# Designing a minibinder against a Fis family regulator

The target is a sigma-54-dependent Fis family transcriptional regulator from a Spirochaetota bacterium.

Target sequence, possibly a single domain: MKDILARILIVDDEDIVLKSCLRVLQKLDYEIDTAYSGQTALDNLEKKKYDIVVTDLMMPGMDGMQLLEEIKKRYPDVIVIIFTGYATVDTTRQALKAGAFDYIPKPFTPDELRNVIDNAVKSLKNKK

Starting binder: MSEEERERALIREFYKLIYEMFLVMEEEKDEEIRREKAKALLKKIEEVIEAPKDPKVKKFMENSFKRWLEHFKRQQ

Predicted starting complex, target first:
């Protein structure tokens, strides 16, 4: 039986971002799945429990705000973290007000990604 | 292609180049090949940073690349 610290779903429509996230997080005790769209992410959430979802805001079809709102409605215990890019300050503020835990700036450094995830995992352990 | 679309495409290309550089540094085991790939990517990053007409976009890219480079200097 493997001791995992968290189950994480990473959502971004660009493969290079997903691959980079996997590379940064691979040596840590996480179970990581990826999705390339908001709808695929919701399909995954119906099949498997995740502790943390990290999602891009700007995606075709169901965007990251729509995904955040659906997750908070259906899976309120899931921590949602947002990737934020150039000129997305207002959308990031909206996401935080809507219940996003934190954000990660693009392009992210390995430390920026690791630190935000670590803080979210600590939040899960503290629960109440 | 509108100027806004052009700048969004440049920003997207910039992100991809940074992540590609990260993956080369992490995954390419042969030092000589890694150095040559990193050199080619650096040249492309510098070209993309100079391409925007909007100085705010250029400054964003410069600051982002500087933040990224500082991370790797601390690792080394």
């Amino acid at each position: 039986m493997k001791d995992i610290l968290a189950r994480i779903l990473i959502v971004d429509d660009e493969d290079i971002v997903l691959k980079s996230c996997l590379r940064v997080l691979q040596k840590l005790d996480y179970e990581i799945d990826t999705a390339y769209s908001g709808q695929t992410a919701l399909d995954n959430l119906e099949k498997k429990k995740y502790d943390i979802v990290v999602t891009d805001l700007m995606m075709p079809g169901m965007d990251g705000m729509q995904l955040l709102e659906e997750i908070k409605k259906r899976y309120p215990d899931v921590i949602v973290i947002i990737f934020t890019g150039y000129a997305t300050v207002d959308t990031t503020r909206q996401a935080l007000k809507a219940g996003a835990f934190d954000y990660i700036p693009k392009p992210f450094t390995p430390d920026e990604l690791r630190n935000v995830i670590d803080n979210a995992v600590k939040s899960l352990k503290n629960k109440k | 292609m509108s100027e806004e679309e052009r700048e969004r495409a440049l920003i997207r290309e910039f992100y991809k180049l940074i992540y590609e550089m990260f993956l080369v540094m992490e995954e390419e085991k042969d030092e000589e090949i890694r150095r040559e790939k990193a050199k080619a990517l650096l040249k492309k990053i510098e070209e993309v940073i100079e391409a925007p007409k909007d100085p705010k976009v250029k400054k964003f890219m410069e600051n982002s690349f500087k933040r990224w480079l500082e991370h790797f200097k601390r690792q080394q």

Every complex described here is a computed model, and every binding outcome is a prediction from such models rather than a measurement.

## Around the target's P110

Round 1 makes the replacement F22Y in the binder's first helix, and predicted binding is about the same. Either ring lies against the target's S20, R23, V24 and P110, and the added hydroxyl finds no hydrogen-bond partner there. The starting design remains the template, the best design so far, on which the next round builds.

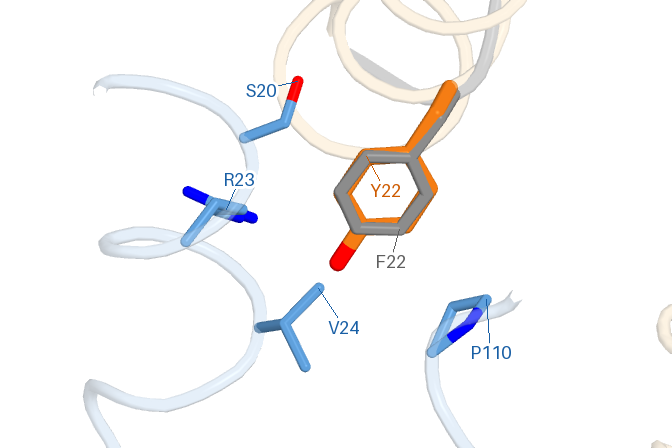
Binder F22Y, with the old side chain in gray, the new one in orange and target S20, R23, V24 and P110 in blue. Here and below, any dashes link polar atoms that lie close in one sampled model; a bond that most other predictions lack is treated as absent in the text.

Round 2 tries H71W in the third helix, and predicted affinity is higher. The indole gives up histidine's hydrogen bond to target D111 but still covers T109, P110 and D111. Nearby, binder W68 gains contact with target F108 and P110 and a hydrogen bond to the P107 backbone, suggesting that this end of the helix seats better. W71 joins the template.

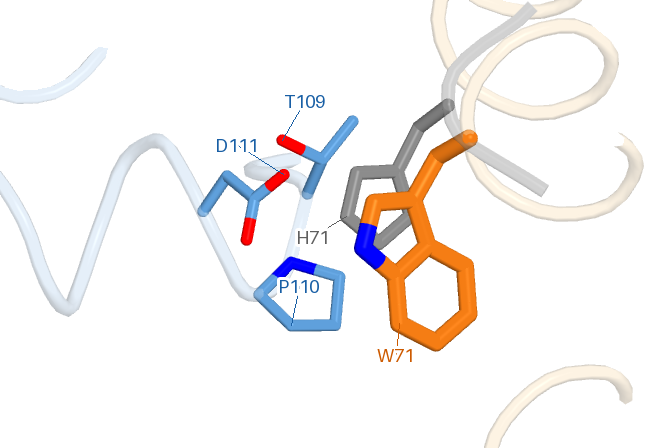
Binder H71W beside target T109, P110 and D111.

Round 3 combines K16Y with W71R, and the variant is predicted to bind more weakly. Binder Y16 reaches target I16, while R71 leaves the target's T109–D111 surface for a salt bridge with E112. Binder W68 also loses its bond to the target's P107 backbone. The new charge pair may be a poor trade for a broad ring, though neither replacement is tested alone.

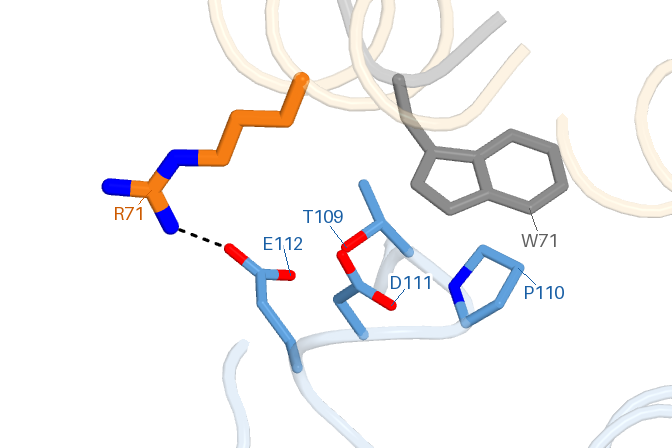
Binder W71R with target T109, P110, D111 and E112.

## The target's I16–R23 helix and neighbouring loops

In round 4, the first helix takes R12F, Y19E, E20Y and E27M, and predicted binding is much weaker. Binder Y19 had nestled among target I16, V17, S20, P107 and F108. E19 keeps only part of that footprint, although it bonds to the target's S20 and R23. Binder F12 loses the salt bridge to target E14, and Y20 and M27 find no lasting partner. A charge in a largely nonpolar site is one plausible cost among several.

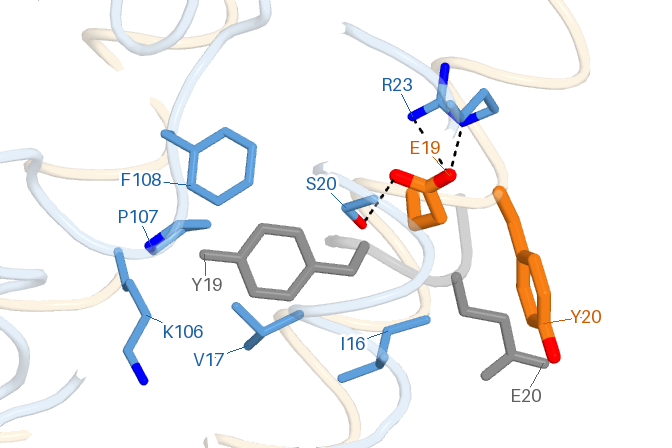
Binder Y19E and E20Y, with target residues including I16, S20, R23 and F108.

Round 5 puts K56D, F60Y, S64A and W68H into the third helix, giving higher predicted affinity. Binder F60 simply leaned on target Y86, whereas Y60 also meets G85 and hydrogen-bonds to the backbones of Y86 and K106. Binder A64 keeps the contact with target P107, H68 keeps a bond to that proline's backbone, and D56 stays peripheral. The new hydroxyl is an attractive explanation, but the four replacements arrive together, and all enter the template.

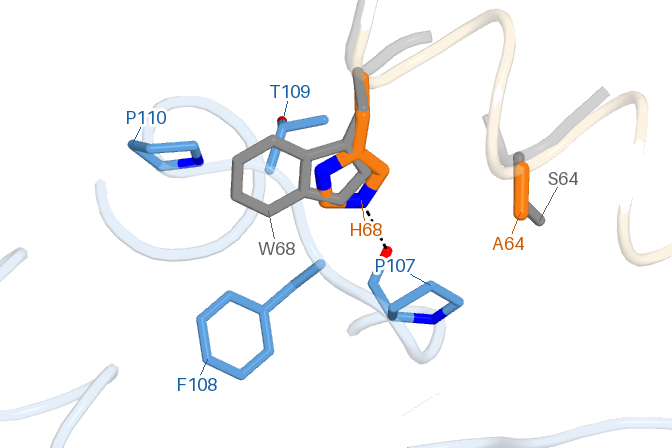
Binder W68H and S64A along target P107, F108, T109 and P110.

With R12S and E26I, round 6 has lower predicted affinity. Binder R12 had paired with target E14, and binder E26 with target R23. The short serine and nonpolar isoleucine only graze those partners, so either lost interaction could contribute.

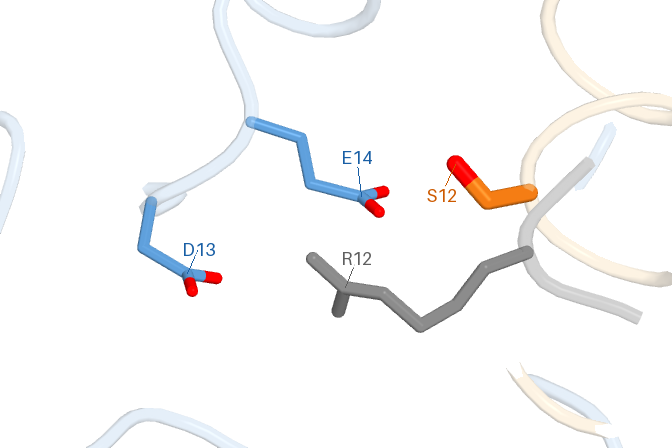
Binder R12S near target D13 and E14.

Round 7 brings I18V, Y19W, D56I and Y60M, and the design is predicted to bind much more weakly. Binder V18 still meets target P107, and I56 gains contact with target Y86. The bulkier W19, however, loses the target's V17, P107 and the F108 backbone bond, while M60 cannot reproduce tyrosine's hydrogen bonds. The two tyrosine replacements are the likeliest causes.

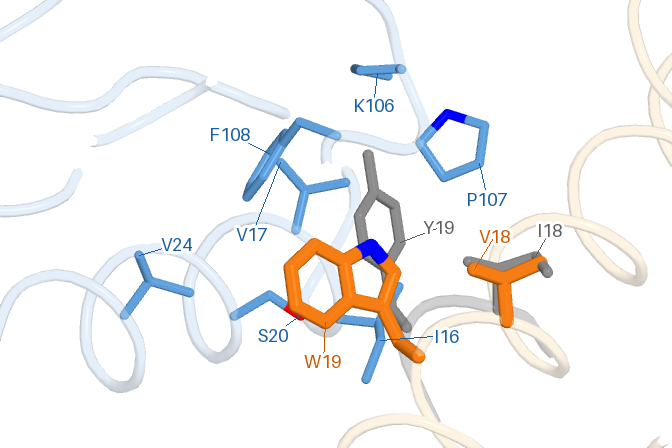
Binder Y19W and I18V, with target residues including I16, V17, P107 and F108.

Round 8 tests L23Y alone, and predicted binding is weaker. The leucine spanned target I16, K19 and R23, but the tyrosine reaches only R23, and binder E27 loses its salt bridge to that arginine. A compact aliphatic side chain seems to fit this helix surface better than a long, flat ring.

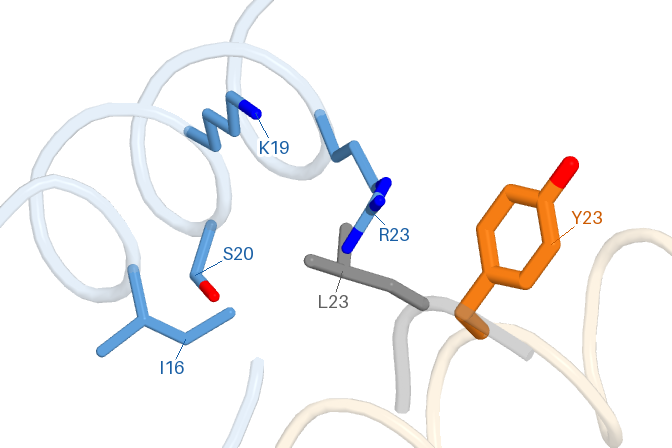
Binder L23Y facing target I16, K19, S20 and R23.

Round 9 combines Y19R, E27L, Y60F and R67N, and predicted affinity is far lower. The variant cannot be placed reliably on the target, so there are no new contacts to interpret. In the template, binder Y19, Y60 and R67 all hydrogen-bond to the target's backbone, and changing them together may remove too much anchoring.

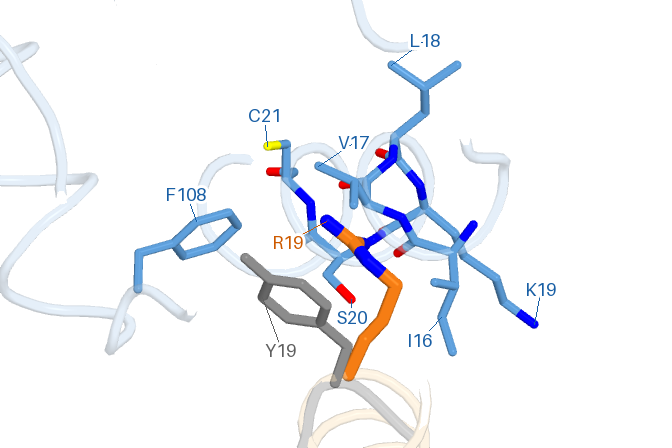
Binder Y19R, laid onto the earlier design's pose, with target I16 through C21 and F108.

Round 10 makes only Y60V, and predicted binding is much weaker. Valine still touches target Y86, but loses G85 and the bonds to the Y86 and K106 backbones. Binder Y19 also loses its bond to target F108. Position 60 clearly matters to the prediction, although this replacement removes ring and hydroxyl at once, and valine is also a poor helix former.

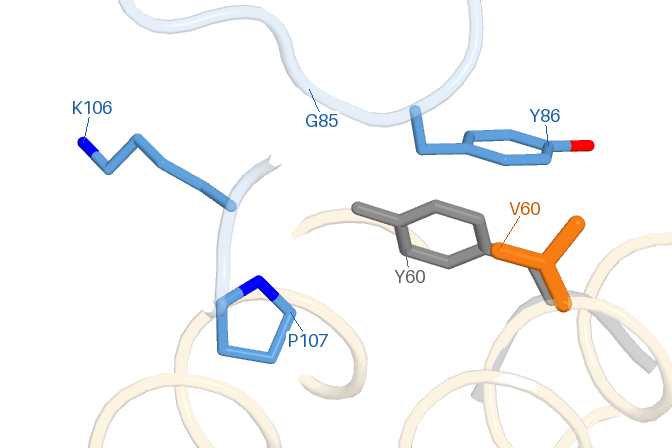
Binder Y60V with target G85, Y86, K106 and P107.

Round 11 introduces Y15H, Y19F, E36A and H68F, leaving predicted affinity essentially unchanged. Binder H15 stays against target K106 and P107, and F19 fills the tyrosine's site without its bond to target F108. Binder F68 only brushes target T109, and position 36, in the second helix, makes no stable contact. The hydrogen bonds from binder positions 19 and 68 may be dispensable, unless gains and losses cancel. The round 5 template stays.

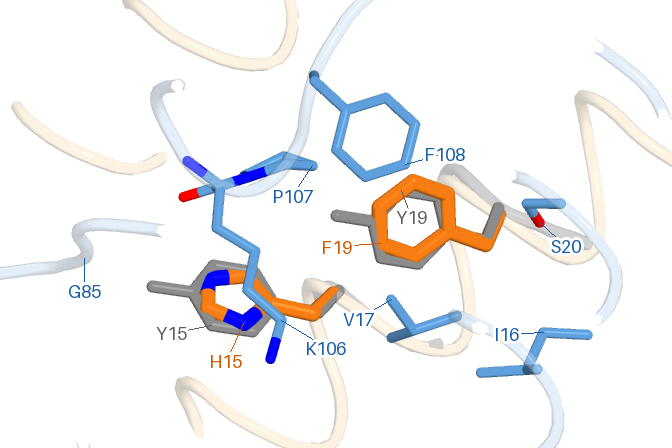
Binder Y19F and Y15H, with target residues including I16, V17, K106 and P107.

## Around the target's E14, R23 and E112

Round 12 pairs E27Q with R67M, and predicted affinity is much lower. Binder Q27 loses the salt bridge to target R23. M67 loses both the salt bridge to target E112 and a hydrogen bond to the P107 backbone, since methionine offers length without arginine's charged, hydrogen-donating tip. This round alone cannot apportion the loss.

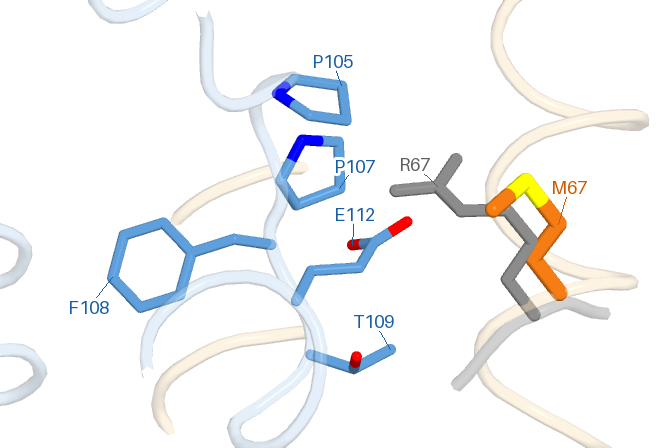
Binder R67M, with target residues including P105, P107 and E112.

Round 13 makes R12L and Y19F, and the variant is predicted to bind more tightly. Binder L12 still touches target E14, without a salt bridge. F19 lies against target I16, S20 and R23, giving up V17, P107 and F108. Meanwhile, binder Y15 gains target I16 and V17, and binder K16 also settles against I16. Better nonpolar packing may outweigh the lost polar bonds, though neither replacement can be credited alone. Both pass into the template.

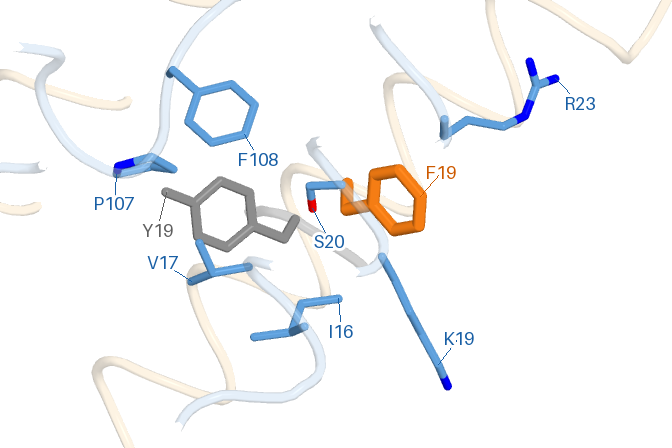
Binder Y19F, with target residues including I16, S20, R23 and F108.

Round 14 tries E27Q by itself, and predicted binding is about the same, so the template keeps E27. The salt bridge to target R23 disappears again, at little apparent cost. That points to R67M as the main problem in round 12, although the template has changed in between.

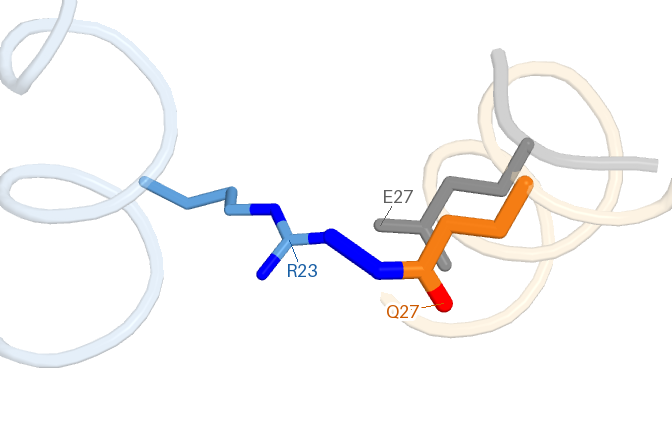
Binder E27Q beside target R23.

Round 15 makes the single replacement R67L, and predicted binding is far weaker. The arginine had rested against target P105, bonded to the P107 backbone and paired with E112. Leucine merely skims T109 and E112, and binder H68 loses its own bond to target P107. As with methionine, a nonpolar side chain appears unable to stand in for the guanidinium group.

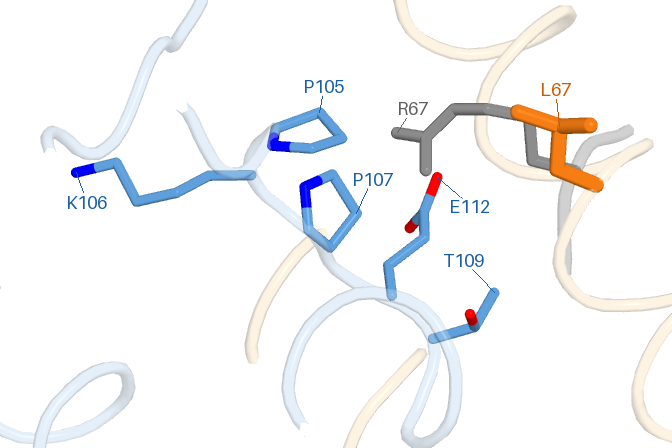
Binder R67L with target P105, K106, P107, T109 and E112.

Round 16 combines L12M, F14L, E26Y and E27D, for a much lower predicted affinity. Binder M12 still meets target E14, D27 keeps the salt bridge to target R23, and position 26 remains marginal. The clearest change is at target P107, which loses contact with binder positions 14 and 18 and its bond from H68. Uncovering that proline is a likely cause, but F14L is not tested alone.

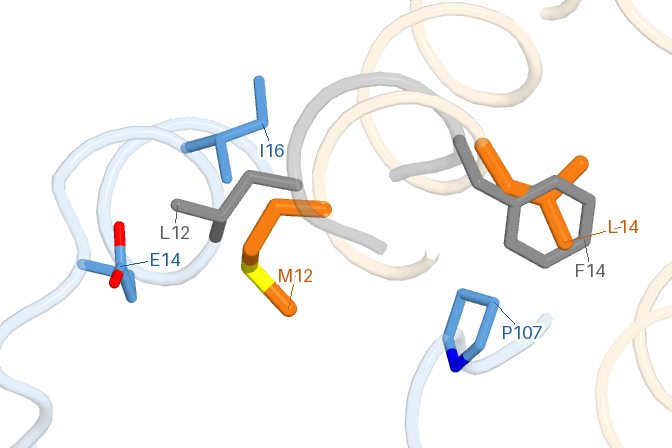
Binder L12M and F14L with target E14, I16 and P107.

## The interface as a whole

The best design is the round 13 template, which carries R12L, Y19F, K56D, F60Y, S64A, W68H and H71W. It has a confidently modelled interface and is predicted to bind much more tightly than the starting binder.

Final sequence: MSEEERERALILEFYKLIFEMFLVMEEEKDEEIRREKAKALLKKIEEVIEAPKDPDVKKYMENAFKRHLEWFKRQQ

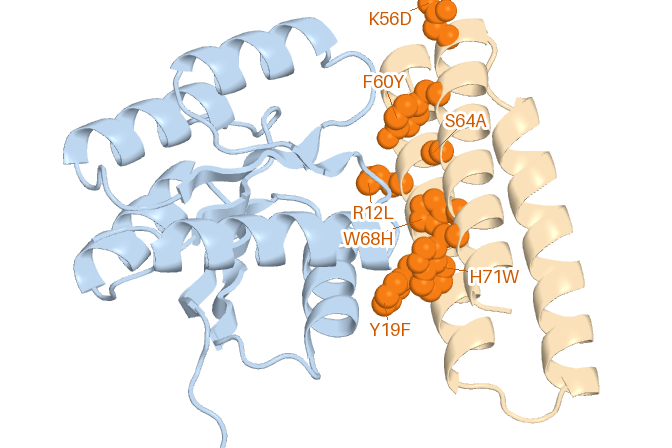
The final complex, with the target in pale blue, the binder in pale orange and side chains that differ from the start as orange spheres.

The predictions favor a binder whose third helix grips the target's Y86 loop and P105–E112 stretch. Single replacements give the firmest evidence: tyrosine at binder position 60, lying against target G85 and Y86 and bonding to the K106 backbone; arginine at 67, linking the target's P107 backbone and E112; and tryptophan at 71, covering target T109–D111. Binder F14, I18, A64 and H68 surround target P107, though their individual worth is less certain.

Along the first helix, the predictions favor mostly nonpolar side chains of the right size against the target's I16–V24 surface: phenylalanine or tyrosine at binder positions 19 and 22, and leucine at 23. The salt bridges from binder positions 12 and 27 look dispensable. They argue against valine at 60, a nonpolar residue at 67 and tyrosine at 23. Less directly, from combined replacements, they also disfavor a charge or tryptophan at 19, arginine at 71 and loss of the ring at 14.